Engineer: A phenylalanine flanked by alanine and tyrosine on a helix stands out at this site on Csm2, a Cms protein of a CRISPR system from Bacillota. Our binder is a nanobody, numbered sequentially along its chain.

The target sequence is: MKTINETNYVDKAEKAIRSLRDKAEQQRKGRGELKIVTTSKIRNLLAMTADIYNQVLRCQKDSLDEKLKGRMEYLRVRFMYECGRDDKDKLVTNFVNEAQILDVLKEINGSKKNYILFSRYMEALIAFHKYYGGKD

The starting nanobody is: QVQLVESGGGLVQAGGSLRLSCAASGITLSDLSTAWYRQDPGKQRALVARIPPNGKTIYDDSVKGRFTISRDNAKNTVHLQMNSLKPEDTAVYYCNAIDVGEMRFYWGQGTQVTVSS

The predicted pose of the binder on its target:
Amino acid sequence: MKTINETNYVDKAEKAIRSLRDKAEQQRKGRGELKIVTTSKIRNLLAMTADIYNQVLRCQKDSLDEKLKGRMEYLRVRFMYECGRDDKDKLVTNFVNEAQILDVLKEINGSKKNYILFSRYMEALIAFHKYYGGKD
Amino acid sequence: QVQLVESGGGLVQAGGSLRLSCAASGITLSDLSTAWYRQDPGKQRALVARIPPNGKTIYDDSVKGRFTISRDNAKNTVHLQMNSLKPEDTAVYYCNAIDVGEMRFYWGQGTQVTVSS
Repeated sequence: MKTINETNYVDKAEKAIRSLRDKAEQQRKGRGELKIVTTSKIRNLLAMTADIYNQVLRCQKDSLDEKLKGRMEYLRVRFMYECGRDDKDKLVTNFVNEAQILDVLKEINGSKKNYILFSRYMEALIAFHKYYGGKD
Repeated sequence: QVQLVESGGGLVQAGGSLRLSCAASGITLSDLSTAWYRQDPGKQRALVARIPPNGKTIYDDSVKGRFTISRDNAKNTVHLQMNSLKPEDTAVYYCNAIDVGEMRFYWGQGTQVTVSS
């Protein structure tokens, strides 16, 4: 994968969350609540991937079959749909863009190893977001 | 109960060396992504070095070639060897561990490193 790898994905996740929070703070300009995606929302996005994750773990080869590849393309559509559902505040959109989620999903390219790395990246994003004070 | 305890900080002259140690209890560091962070006066914590479970270390560019992170699995400790110290290395240094699969963070209390010119 180009966007993340097994060595750097934790640090990439931290940088994405810090950048997301910095931009949200700049938009707030000291007025009102910080408008940022919730930890619970990120967990819900990860939960969308769980059934695919279980099927990927059962694969014996790194090259995933056509059914699983089709489900991954649908997963990309689901992420885009979730970005569109809250168009006014763009909380999910901003998260997905800062973490480069659509690029990461594309770079899975039918690889079991890359799907597992994507799942670990999502978990790292949740961990850092909660650590930096993300609300449930 | 999980605990990370740092030691080895102190005052040293520029060009000198220090070895920071972090002892862990309640968790197994070889299973985790462990790191040293620093907090400069008036700034947010920043990564200095990381050693993931696979052992492939990562360093901030400013410390490459001078600092070495290592893990002693038998003693459940992580270390930061700090050589060729500069006044700009002055900071509070924190031991960190992340359990990615459980989405949990652990931090030590911090140890002060002061490098005089």

How do they meet?

Analyst: The structures, and every verdict on whether binding rises, falls or holds, come from computation rather than measurement. That phenylalanine is the target's Phe128, on a helical stretch from Arg120 to Tyr131 that the nanobody's CDR3 covers. CDR2 and the framework meet the target's N-terminal region, from Thr7 to Arg18. Each mutant is compared with the parent sequence, meaning the best design so far.

Engineer: What does p.Arg50Asn do in CDR2?

Analyst: Predicted affinity is far lower. The binder's Arg50 lies against the target's Val10 and Asp11 and forms a salt bridge with Asp11. Asparagine is shorter and neutral, so it probably cannot replace that pairing. The mutant has no reliable placement on the target.

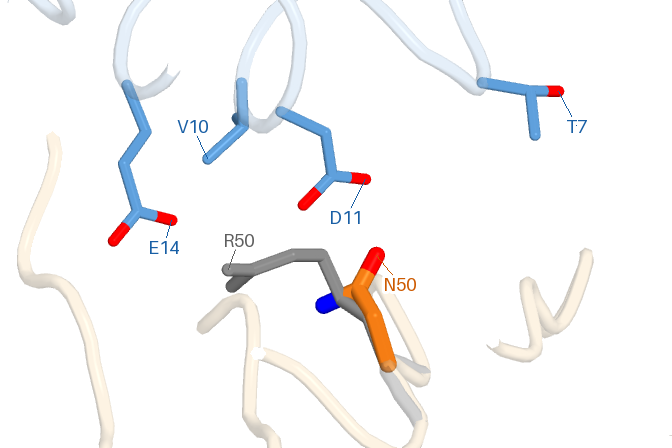
The p.Arg50Asn mutant laid onto the parent's pose near Val10, Asp11 and Glu14, with the old side chain gray, the new one orange and target residues blue. In every panel, a dashed line is a polar contact in that particular model; only those that persist from model to model count as bonds in the text.

Engineer: And p.Asp99Asn with p.Val100Ile, both in CDR3?

Analyst: This mutant ranks lower. Position 99 makes no lasting contact either way. Val100 nestles among the target's Tyr9, Arg120, Glu123 and Ala124, whereas isoleucine gives up Tyr9 and Arg120 and picks up Val10. The binder's Met103 also loses Glu123. The extra carbon may disturb a close fit, though the substitution at 99 could contribute.

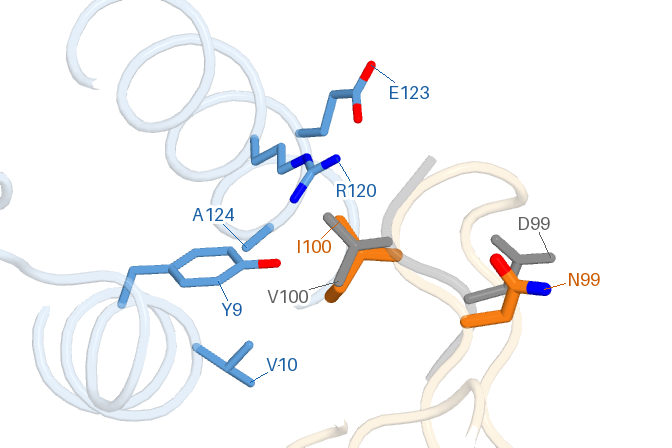
Substitutions p.Val100Ile and p.Asp99Asn, with the target's Tyr9, Val10, Arg120, Glu123 and Ala124.

Engineer: How about p.Pro52Glu in CDR2 with p.Arg104Lys in CDR3?

Analyst: The modelled interaction gets much weaker, with no dependable pose. In the parent, Pro52 only grazes the target's Thr7, and Arg104 its Ala127. Such faint contacts do not explain the drop, and neither substitution can be singled out.

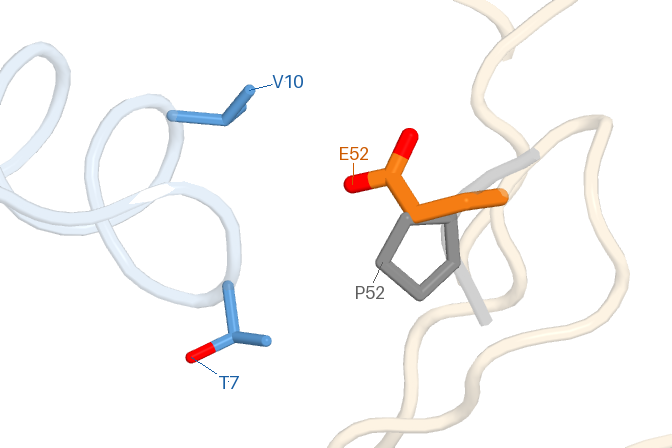
Substitution p.Pro52Glu beside the target's Thr7 and Val10.

Engineer: What of p.Arg50Tyr together with p.Phe105Tyr in CDR3?

Analyst: It ranks far lower, and its placement is uncertain. Tyrosine at 50 lacks the charge that pairs with the target's Asp11. Phe105 rests on the target's Ala127, Phe128 and Tyr131, where an added hydroxyl might be awkward to bury. Either substitution could be responsible.

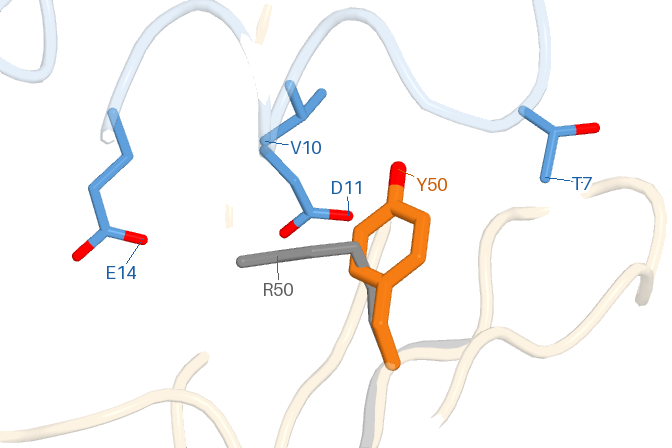
Substitution p.Arg50Tyr laid onto the parent's pose, near the target's Val10, Asp11 and Glu14.

Engineer: Where does p.Ile58Thr, in CDR2, leave us?

Analyst: With lower predicted affinity. Isoleucine leans on the target's Thr7 and Asn8, while threonine trades those contacts for a hydrogen bond to Asp11. That bond apparently fails to repay the lost packing, perhaps because water already serves both polar groups well.

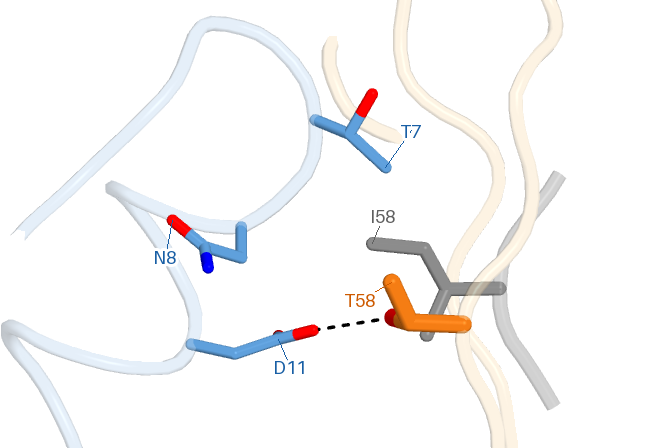
Substitution p.Ile58Thr with the target's Thr7, Asn8 and Asp11.

Engineer: What happens with p.Val100Met?

Analyst: The mutant ranks much lower, and no trustworthy pose emerges. Methionine is still hydrophobic, but longer and more flexible than valine. I infer that the space bounded by the target's Tyr9, Arg120, Glu123 and Ala124 demands a particular shape as well as a nonpolar side chain.

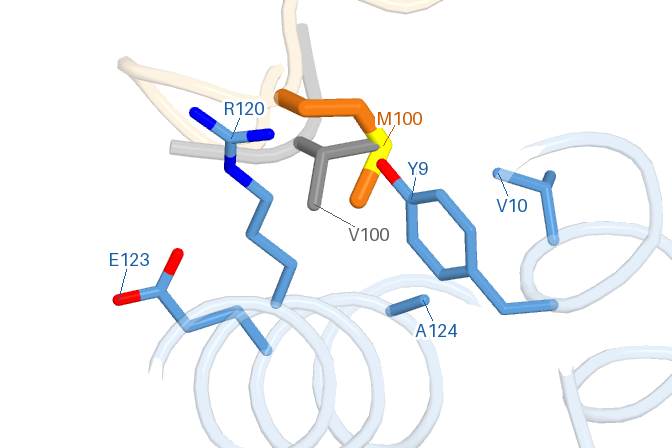
Substitution p.Val100Met among the target's Tyr9, Arg120, Glu123 and Ala124.

Engineer: And next door, p.Gly101Tyr?

Analyst: Predicted affinity falls sharply. Gly101 merely brushes the target's Glu123, and the mutant cannot be placed with confidence. A rigid aromatic ring may sit poorly at this turn of CDR3, but the contacts do not establish a cause.

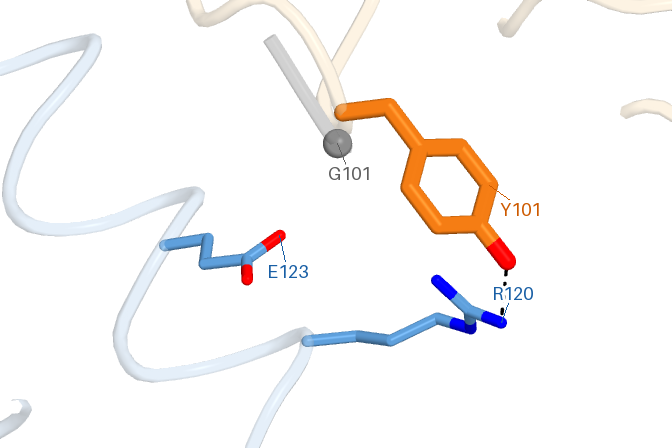
Substitution p.Gly101Tyr near the target's Arg120 and Glu123.

Engineer: How does p.Ser33Thr in CDR1 fare alongside p.Lys56Asn in CDR2?

Analyst: The modelled interaction gets stronger, and this mutant becomes the parent sequence. Ser33 hardly reaches the target's Val10, but threonine, with its added methyl, settles against it. Lys56 only skims the target's Thr7, while asparagine rests on it and makes a hydrogen bond. The binder's Arg50 also gains a salt bridge to Glu14. Both substitutions plausibly help, though their shares are unknown.

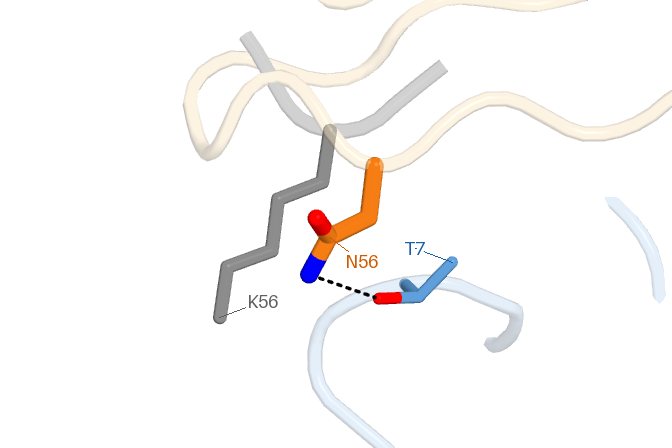
Substitution p.Lys56Asn beside the target's Thr7.

Engineer: What about p.Arg50Val with p.Met103Ser in CDR3?

Analyst: It ranks far below the new parent and has no convincing pose. Valine cannot supply Arg50's salt bridges to the target's Asp11 and Glu14. Serine is probably too small to cover Glu123, Ile126 and Ala127 as Met103 does. Both substitutions remove something useful-looking, so the cost cannot be divided.

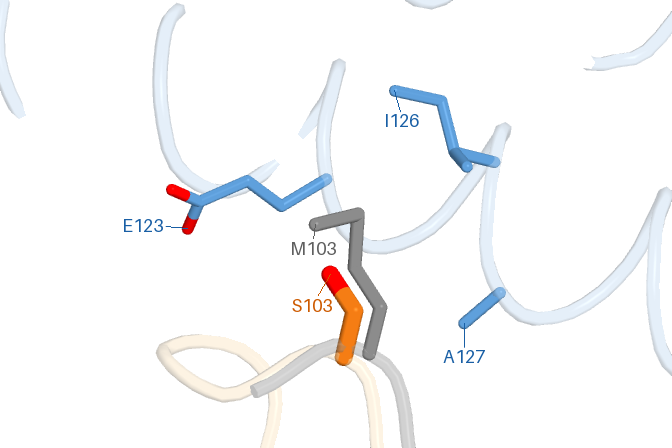
Substitution p.Met103Ser laid onto the parent's pose, by the target's Glu123, Ile126 and Ala127.

Engineer: And p.Ile98Leu with p.Gly101Arg, both in CDR3?

Analyst: Predicted affinity is much higher, and both substitutions enter the parent sequence. Leucine keeps isoleucine's contact with the target's Phe128 and adds Val10, linking two helical segments. Arg101 lies against the target's Arg120, although the binder's Pro52 loses its contact with Thr7. Like charges normally repel, but arginines can stack their flat ends, which may offset that. Neither substitution can claim the gain alone. Still, position 101 evidently can hold a large side chain, so size alone is unlikely to explain the tyrosine result.

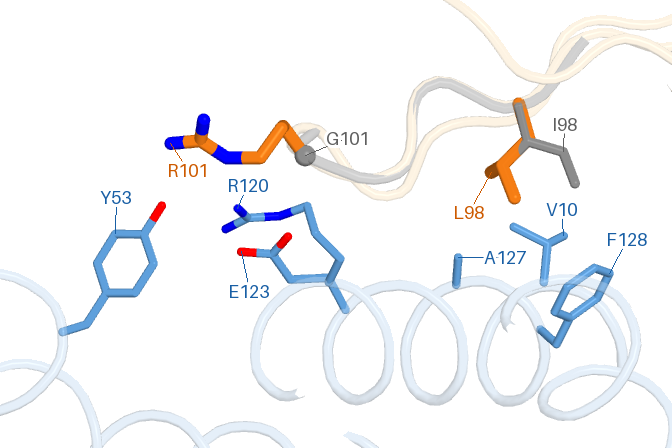
Substitutions p.Ile98Leu and p.Gly101Arg, with the target's Val10, Arg120, Glu123 and Phe128.

Engineer: What comes of p.Val100Asn plus p.Phe105Trp?

Analyst: A far weaker modelled interaction, with the binder's position unresolved. Asparagine puts a polar amide where valine fits against the target's Tyr9 and Ala124. Tryptophan needs more room than phenylalanine over Ala127, Phe128 and Tyr131. Either mismatch, or both, could explain it.

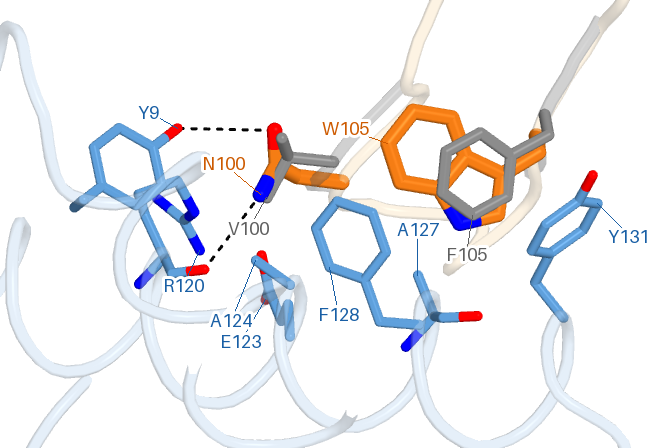
Substitutions p.Val100Asn and p.Phe105Trp, with the target's Tyr9, Ala124, Phe128 and Tyr131.

Engineer: How does p.Arg50Met compare?

Analyst: It ranks far lower, again without a credible pose. Methionine offers a long chain that could lie along the target's Val10, but no charge for Asp11 and Glu14. Together with the asparagine mutant, this suggests that the positive charge matters, and the tyrosine and valine mutants are consistent with that.

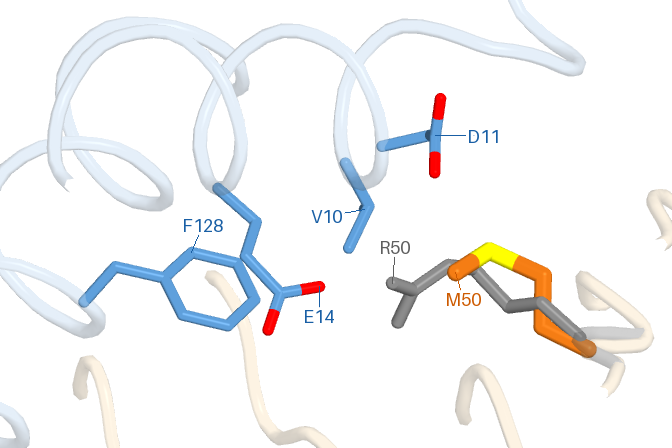
Substitution p.Arg50Met laid onto the parent's pose, near the target's Val10, Asp11 and Glu14.

Engineer: And p.Asn54Asp in CDR2 with p.Val100Thr?

Analyst: Predicted affinity drops steeply. Asp54 keeps the hydrogen bond that Asn54 makes to the target's Thr7, but the binder's Asn56 loses its own. Threonine resembles valine in shape, yet retains only Ala124, letting go of Tyr9, Arg120 and Glu123. Replacing a methyl with a hydroxyl may spoil that fit, though the new charge at 54 may also cost something.

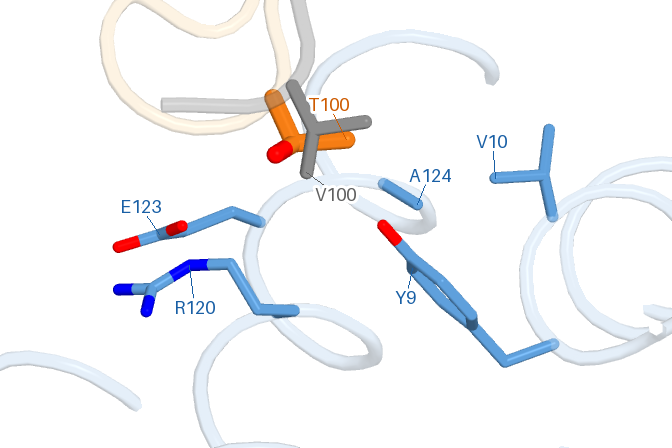
Substitution p.Val100Thr among the target's Tyr9, Arg120, Glu123 and Ala124.

Engineer: What does p.Val100Glu do?

Analyst: The modelled interaction becomes much weaker. Glutamate hydrogen-bonds to the target's Tyr9 and touches both it and Glu123, but loses Arg120 and Ala124. Elsewhere, the binder's Gln44 loses its hydrogen bond to Arg18, Leu98 leaves Phe128, and Arg101's charge is no longer close to Arg120. A longer, acidic side chain beside Glu123 seems to unsettle the wider interface.

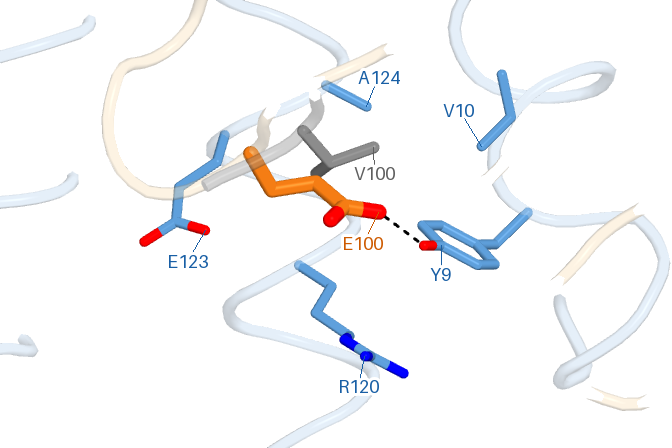
Substitution p.Val100Glu with the target's Tyr9, Arg120, Glu123 and Ala124.

Engineer: What is the verdict on p.Leu98Phe?

Analyst: This mutant ranks higher and takes over as the parent sequence. Phenylalanine keeps leucine's contacts with the target's Val10 and Phe128 and extends to Ala124 and Ala127. The binder's Arg50 also regains packing against Asp11. The small alanines probably leave a nonpolar hollow that the ring fills more completely.

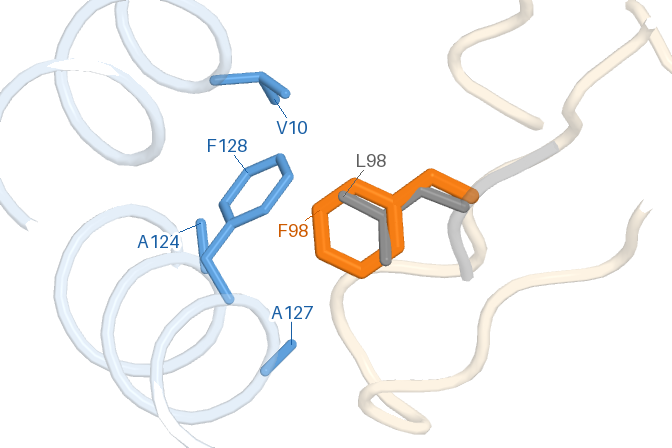
Substitution p.Leu98Phe among the target's Val10, Ala124, Ala127 and Phe128.

Engineer: And p.Pro52Lys?

Analyst: Predicted affinity is far lower, and no reliable pose is found. In this parent, Pro52 sits against the target's Thr7. Since the mutant carrying glutamate here also ranks far lower, the sign of the charge is unlikely to be the issue. Proline's compact, rigid ring may hold CDR2 in shape.

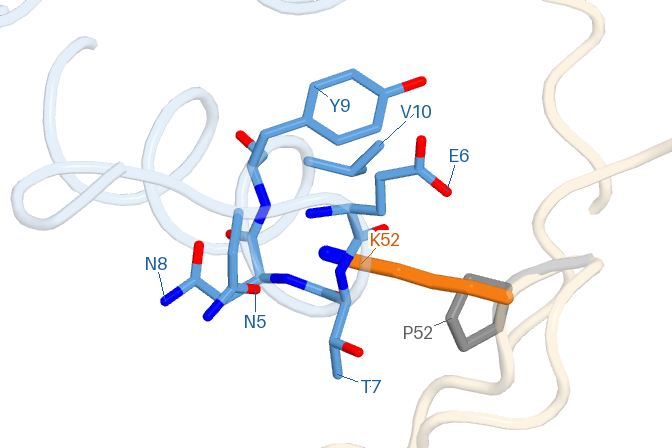
Substitution p.Pro52Lys laid onto the parent's pose, beside the target's Thr7 and its neighbours from Asn5 to Val10.

Engineer: Which design comes out best overall?

Analyst: The one carrying p.Ser33Thr, p.Lys56Asn, p.Ile98Phe and p.Gly101Arg relative to the start. It ranks far above the starting nanobody, and its interface is predicted with confidence.

Its sequence is: QVQLVESGGGLVQAGGSLRLSCAASGITLSDLTTAWYRQDPGKQRALVARIPPNGNTIYDDSVKGRFTISRDNAKNTVHLQMNSLKPEDTAVYYCNAFDVREMRFYWGQGTQVTVSS

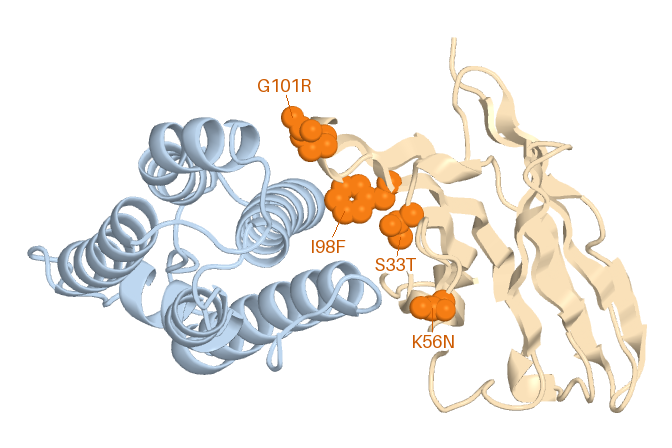
The final complex, with the target pale blue, the binder pale orange and the side chains that differ from the start as orange spheres.

Engineer: So what does this target want from a binder?

Analyst: The predictions favor a closely fitted hydrophobic CDR3. Phenylalanine at 98 spans the target's Val10, Ala124, Ala127 and Phe128, and compact valine at 100 fits beside Tyr9 and Ala124. Met103 and Phe105 continue the cover along that helix, and Arg101 lies against Arg120, though each is judged only in paired substitutions.

Across the site, they favor arginine at 50 for the target's Asp11 and Glu14, with proline at 52 and isoleucine at 58 by Thr7. Asparagines at 54 and 56 hydrogen-bond to Thr7, and Thr33 meets Val10. The framework's Tyr37, Gln44 and Trp107, never varied, engage Glu14, Arg18 and Tyr131 respectively.

They argue against removing the charge at 50, lengthening or adding polarity to the side chain at 100, putting a charged residue at 52 or tyrosine at 101, and giving up nonpolar packing at 58 for a hydrogen bond.